# A helical minibinder on the surface of a Halomonas phasin

The surface covered by this binder was a largely helical stretch of a phasin family protein from Halomonas, where methionines and other nonpolar side chains lay among polar and charged ones. The binder was a 74-residue minibinder that addressed it with two helices. All structures and outcomes here came from computation, and none was measured in an experiment.

Target sequence: MQDKMMDAFNAQTRQMFEPMRKINSLMLNNMEKMTQYQLEAMKRYSQMGTERIRSATAVQDAESLRDFGAQQAEMMNEISQQMQEDARAMSEMSLQFKTEMEKLFSDAGQQMAEQATSAAKSEQPGAASSNSSRK

Starting binder sequence: SLARVLAAMVKNVLLLNALVFDEVADRFARKARDDEDDGGDDSLRRARRNRRIARGFYGAARRVRRMADRVLPD

Predicted structure:
């Protein structure tokens, strides 16, 4: 009696682990992908800022001030464009993650329904109707 | 809120640049004051140049701060 309850509990626990492992792996993969993207973006924006500081130190007269101003306007435009691209990329990664998670939850729900149907068939494979006939 | 983290990074880069631009402007403004105190024709010419440069960097700092606020409002 106790051994059968333990076996059923262990089997149920193992059947829950595989879909949870897949979900955890997907969450970790998404976190890694997003972290990598943000680190590369941070590097790009930091380099843009460092270059602006370097060019500021080169200003000595009206001509170099005009060059700095034009470069500053170009950088502000580049930041605006880069932020748009980053927003699209992160939105796309988030949508892909959401879609993959929905599929894993849908697949897990389908597997649970199929396992419940199979378990019901195993426990009562015609038992209700067959047993009443046989006797 | 990953978009908010990115916006905060960009805002921080812009605010650091604005602080540096203000410091650069302050140095040019100090040079201009020293040259005005000297009073010679060449000194006054340098002072006018240095004040124009200082105003340019104060302007750049203001524009960068306005963009920083658009990126991630307070």

Each design was made from the best binder so far, called the template, and compared with it. All mutations were in the binder.

## Helix 1 and the target's nonpolar side chains

F28L, when placed in the starting template, shifted predicted binding very unfavorably. The phenylalanine, late in helix 1, had only grazed V59 in a target loop, yet with leucine the complex could not be modelled reliably. So light a contact did not explain so large a loss.

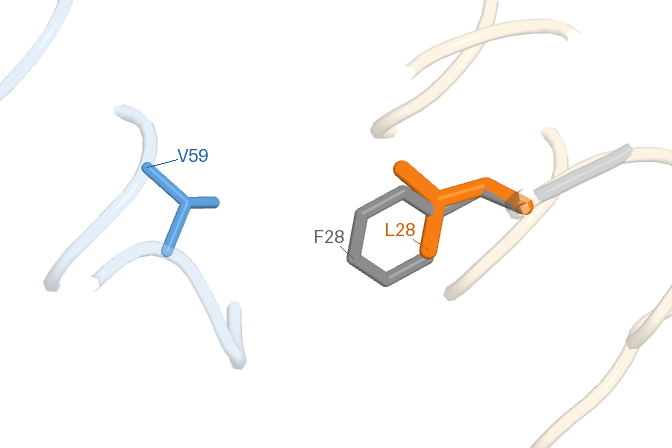
F28L overlaid on the template's pose near target V59, with the old side chain gray, the new one orange and target residues blue. Each close-up shows one of several predicted models, with close polar atoms joined by dashes; the discussion ignores those that don't recur across predictions.

In this binder, M9L, F21L and V71I together sharply reduced predicted binding. On helix 1, M9 had rested against target M42 and F21 against target A56, F68 and Q72, while V71 on helix 2 had met target M83. All the replacements were hydrophobic but differently shaped. No dependable pose emerged, and the loss could not be assigned to any one mutation.

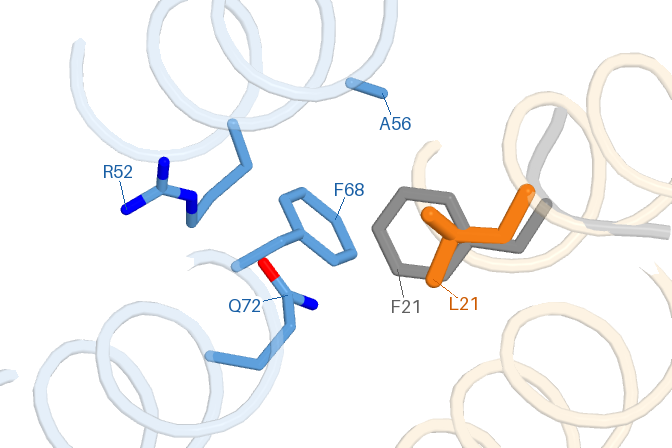
F21L with target R52, A56, F68 and Q72.

L6F greatly weakened predicted binding to the target. Early in helix 1, the leucine had fitted against target A41, Y45 and D86, and the mutant had no trustworthy placement. A rigid aromatic ring was probably too bulky for that space.

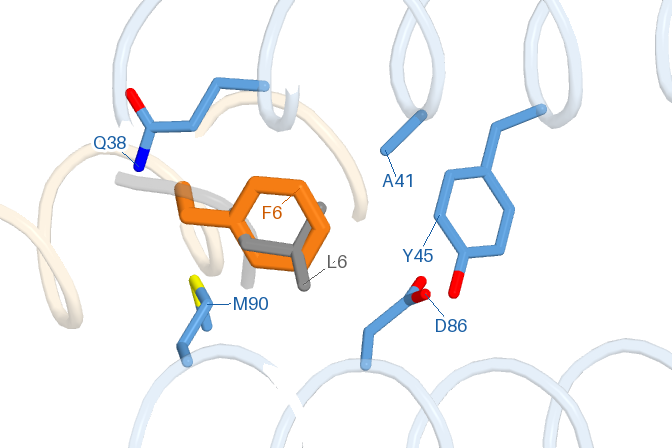
L6F overlaid on the template's pose among target Q38, A41, Y45, D86 and M90.

## Helix 2 and its companions on helix 1

M9L, I53F and R63M, introduced together, moved predicted binding far in the unfavorable direction. Besides altering the residue against target M42, they put a ring where binder I53 had met target D61, and removed the charge from R63, which had brushed target M76. The model found no reliable arrangement, so the individual effects remained unknown.

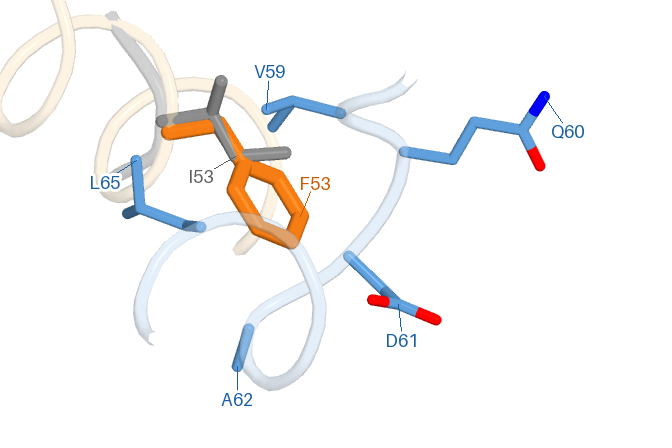
I53F overlaid on the template's pose beside target V59, Q60, D61, A62 and L65.

The combination of L6F, F21L and R63Y severely reduced computed binding. It changed the side chains facing target Y45, F68 and M76, respectively, and left the binder's position uncertain. Since L6F alone had already done comparable damage, this design said little about the other two mutations.

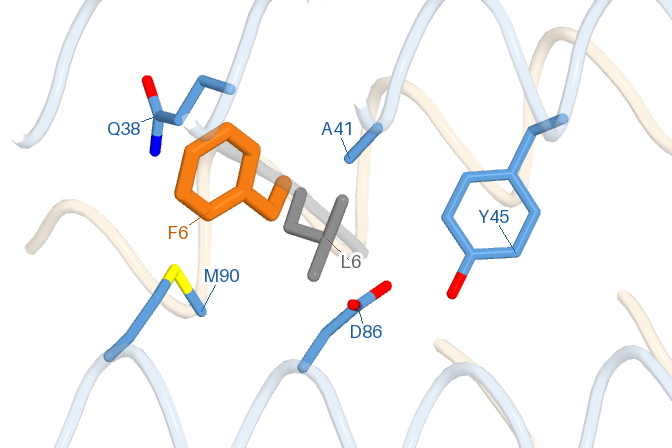
L6F from the combined design, overlaid on the template's pose with target Q38, A41, Y45, D86 and M90.

A7L, V10F and R63I weakened predicted binding by a wide margin. On helix 1, A7 had skimmed target M83 and V10 had nestled against target Y45 and M83; on helix 2, R63 had been at the edge of target M76. No credible pose was obtained. Enlarging two side chains near the same methionine may have crowded it, although neither change was tested alone.

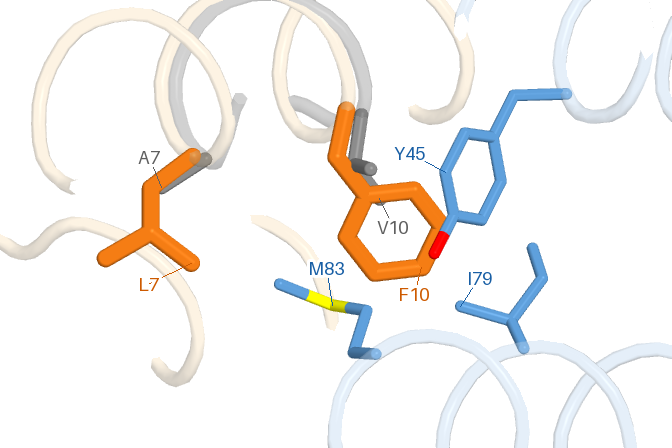
V10F and A7L overlaid on the template's pose near target Y45, I79 and M83.

R63K, when placed in the template, left predicted binding about where it was. Lysine kept the positive charge and the glancing contact with target M76, suggesting that arginine's guanidinium group contributed little here. The template stayed the same.

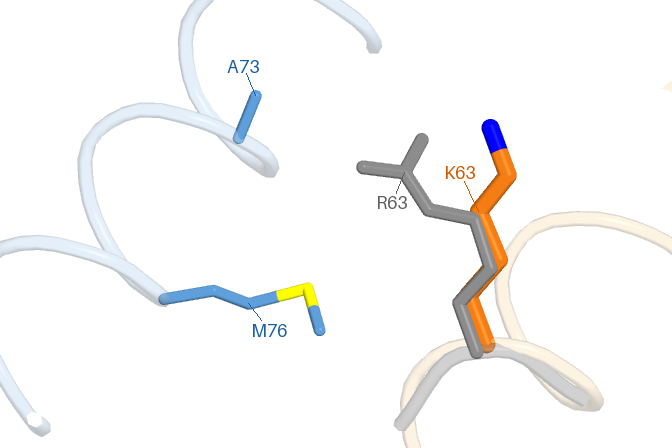
R63K near target A73 and M76.

In this binder, V13L, I53Y and V71I together strongly reduced predicted binding. The original side chains had lain against target Y45, D61 and M83, respectively, and their replacements gave no dependable complex. Each was larger than its predecessor, which made crowding a possible cause without identifying the position.

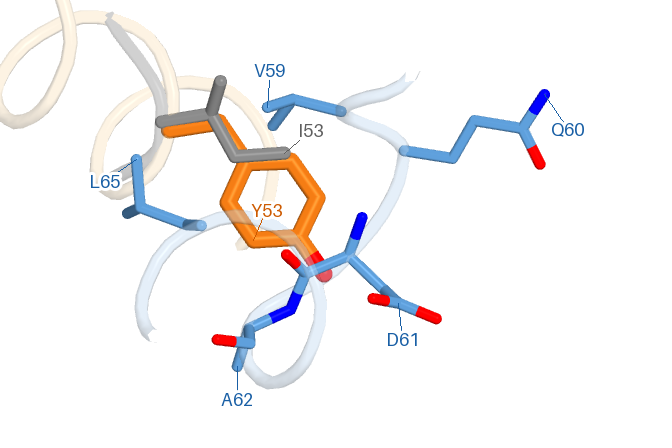
I53Y overlaid on the template's pose beside target V59, Q60, D61, A62 and L65.

## Around target R52, Q72 and the nearby loop

L16I, F21G and A60S strengthened predicted binding to the target, and this design became the template. In mid helix 1, L16 had made no consistent contact, whereas I16 settled against target G49 and I53. F21 had spanned target A56, F68 and Q72, while glycine only grazed F68. On helix 2, alanine's slight contact with target F68 gave way to a hydrogen bond from S60 to target Q72.

The binder also changed position. Its L2 and A3 reached target M90, and L6 met target Y37 in place of Y45. Binder L2 lost its backbone hydrogen bond to target Q38, and N17 left target G49. Removing the ring may have allowed the helices to sit differently, but the credit belonged to the mutations as a set.

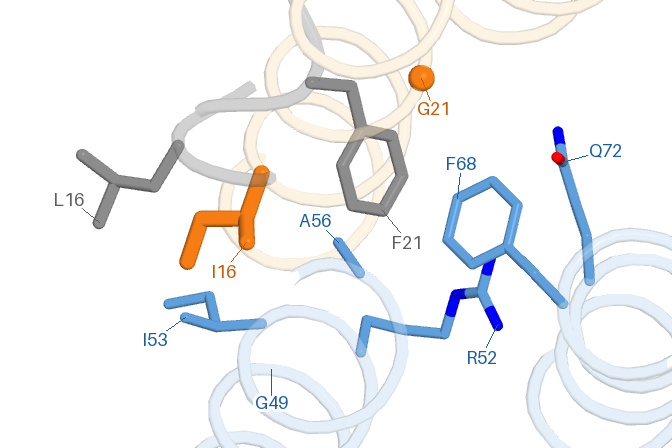
F21G and L16I with target G49, R52, I53, A56, F68 and Q72.

N17D, when placed in this new template, shifted predicted binding favorably and was carried forward. The asparagine in mid helix 1 had touched and hydrogen-bonded to target R52. Aspartate, nearly the same size but negatively charged, formed a salt bridge with R52, accepted a hydrogen bond from target Q72 and lay against target M75.

Binder S60 lost its own bond to Q72, and binder V13 and V64 lost contact with target I79 and M76, respectively. Pairing with the arginine's positive charge apparently outweighed these losses.

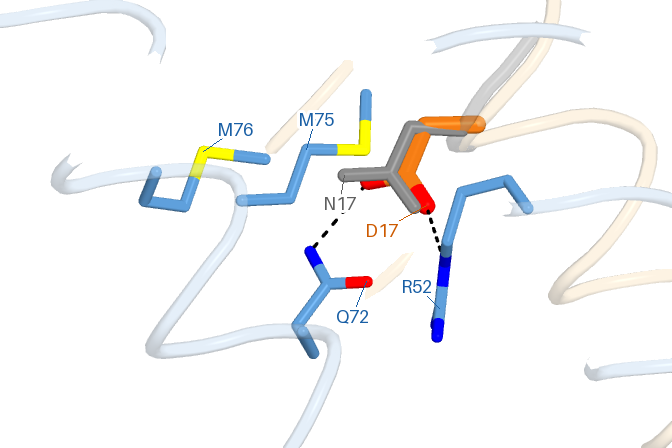
N17D among target R52, Q72, M75 and M76.

In this binder, K31R did not appreciably alter predicted binding, and it was not kept. Both residues, near the end of helix 1, only brushed Q60 in the target loop, as might be expected for similar charges at the rim of an interface.

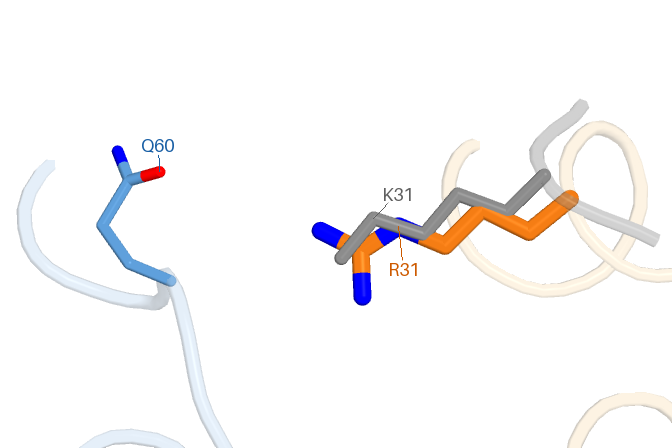
K31R beside target Q60.

V20A left predicted binding essentially unchanged, so the template retained valine. Valine on helix 1 had contacted target I53 and F68, and alanine contacted R52 and F68. Binder I16 and F57 also picked up target G49 and G69, respectively, so small adjustments may have made up for the lost bulk.

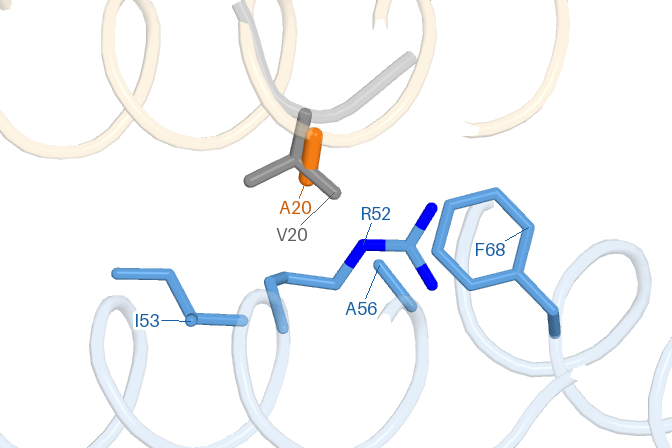
V20A with target R52, I53, A56 and F68.

V13T, I16R and V20F, placed together in helix 1, shifted predicted binding very unfavorably. V13 had rested on target Y45 and I16 on target I53, but threonine and arginine merely skimmed those residues and their neighbors. F20 kept target I53 and lost F68.

The binder moved, gaining contacts with target Y45, G49 and D61 through other residues, while its A3, V5 and L6 lost target M90, Q38 and Y37, respectively. Added polarity and bulk plausibly disturbed a close nonpolar fit, though their effects were not separated.

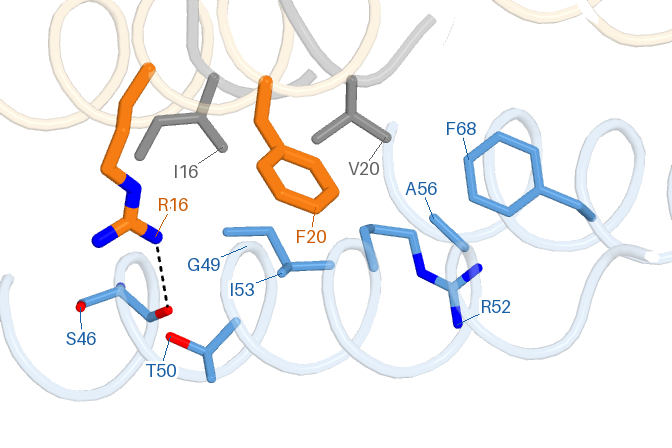
V20F and I16R with target S46, G49, T50, R52, I53, A56 and F68.

## The binder's termini and the length of helix 1

In this binder, D74N made no real difference to predicted binding and was not adopted. Neither residue at the C-terminal tip held a contact with the target, so the lost charge probably had no partner there.

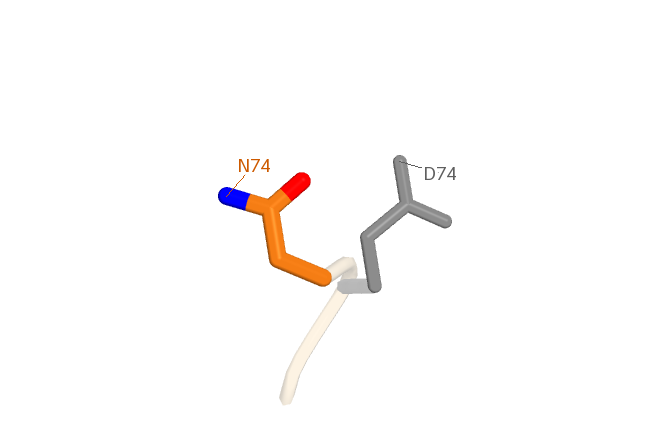
D74N, with no target residue close enough to be drawn.

V5E, L6D and D17Y drastically weakened predicted binding. V5 had lain against target Q38, and L6 against target Y37, D86 and M90. The mutant could not be placed with confidence. Burying new acids, one near the target's acidic D86, was likely costly, and tyrosine could not replace D17's salt bridge to target R52. Any of these changes could have contributed.

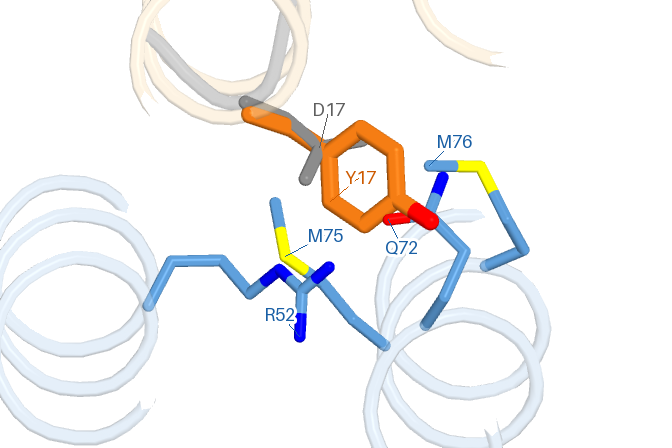
D17Y overlaid on the template's pose with target R52, Q72, M75 and M76.

I16V, when placed in the template, left predicted binding roughly where it was, and isoleucine stayed. Valine preserved the contact with target I53, suggesting that either beta-branched hydrophobic side chain could serve.

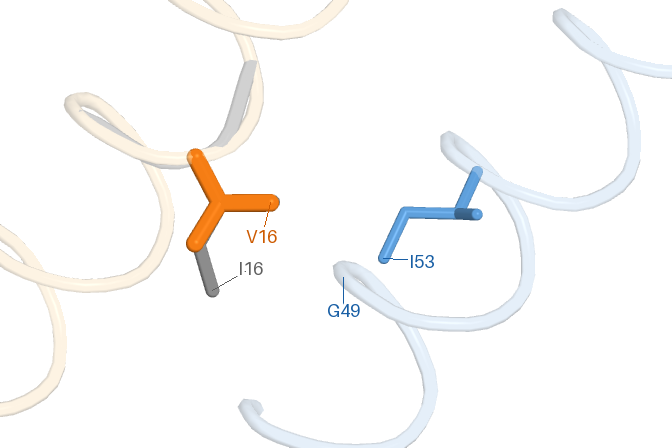
I16V beside target G49 and I53.

Together, M9R, V13K and R27K greatly reduced computed binding. M9 had been surrounded by target Q38, A41, M42 and Y45, and V13 had also leaned on Y45. Farther along helix 1, R27 had hydrogen-bonded to the backbone of target A56 and V59. No reliable pose remained, perhaps because positive charges had entered a mostly nonpolar patch.

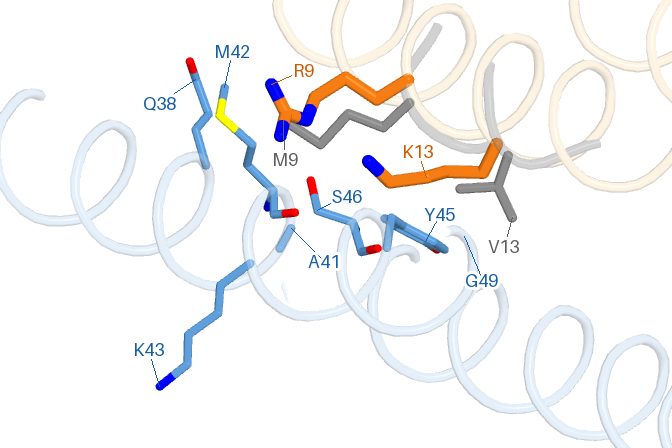
V13K and M9R overlaid on the template's pose near target Q38, A41, M42, K43, Y45, S46 and G49.

R27K alone left predicted binding about the same and was not carried forward. Lysine still donated a hydrogen bond to the backbone of target V59, though not to A56. This tolerance pointed to M9R, V13K or both as the likelier cause of the preceding loss.

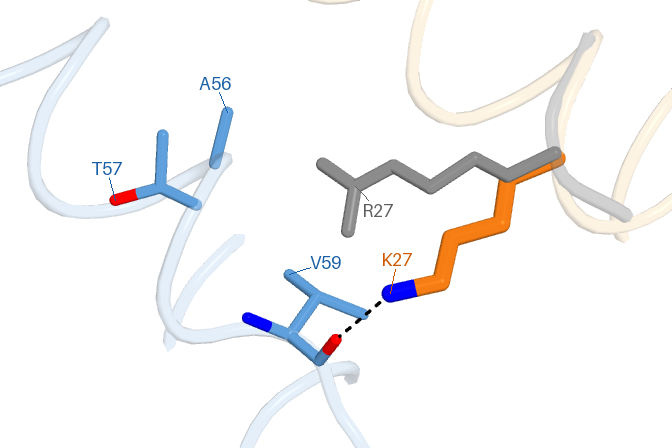
R27K with target A56, T57 and V59.

D17K, E23V and F57W, when placed in the template, produced a large unfavorable shift in predicted binding. K17 touched target M75 and M76 but lost the salt bridge to R52 and the hydrogen bond to Q72. Position 23 on helix 1 had no lasting target contact before or after. On helix 2, F57 had contacted target L65 and F68, whereas tryptophan met F68, G69 and Q72.

New contacts elsewhere, with target I79, G49 and the backbone of Q60, did not compensate. Reversing the charge beside target R52 was a likely cause, but it was not isolated, and the template remained unchanged.

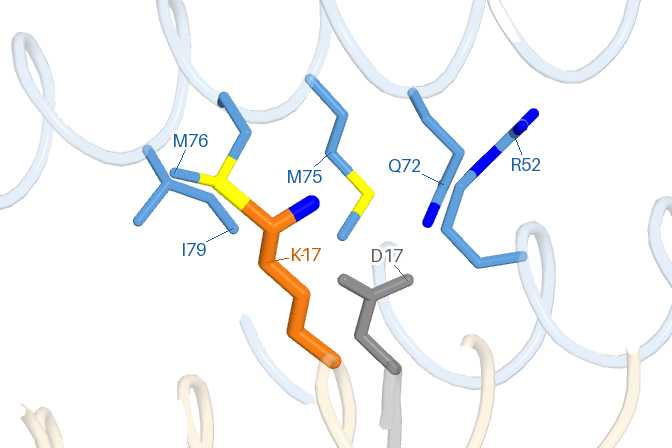
D17K among target R52, Q72, M75, M76 and I79.

## What this surface asked of a binder

The best design carried L16I, N17D, F21G and A60S. Its interface was modelled with confidence, and its predicted binding was far better than that of the starting binder.

Final binder sequence: SLARVLAAMVKNVLLIDALVGDEVADRFARKARDDEDDGGDDSLRRARRNRRIARGFYGSARRVRRMADRVLPD

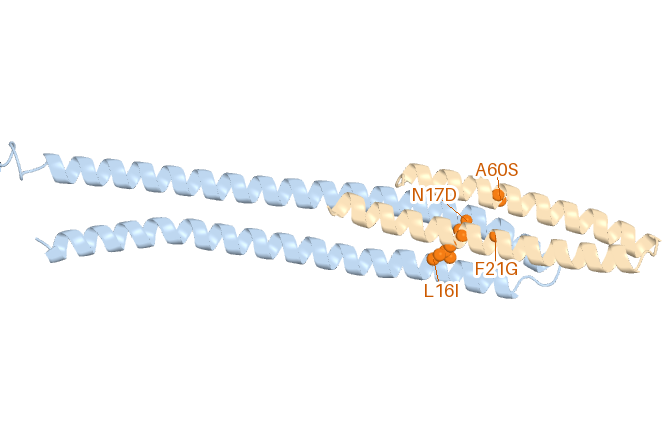
The whole final complex, with the target pale blue, the binder pale orange and the side chains that differ from the start as orange spheres.

The predictions favored a nonpolar face along helix 1, with binder L2, L6, M9, V10 and V13 covering the patch around target M34, Y37, M42, Y45, M83 and M90. Binder L14 and M67 met target M76, while V24, F28, I53 and F57 covered the region of target A56, V59, L65 and F68.

Between these patches, the clearest single preference was for aspartate at binder position 17, paired with target R52 and Q72. Nearby, isoleucine or valine suited position 16, and valine or alanine suited position 20. Glycine at 21 and serine at 60 were favored only as part of a set with I16. Lysine and arginine were about equivalent at positions 27, 31 and 63.

The predictions argued against phenylalanine at position 6 and leucine at 28, each tested alone in the starting binder. Less directly, from combined mutations, they argued against adding bulk or charge to the nonpolar face of helix 1, and against giving up the negative charge opposite target R52.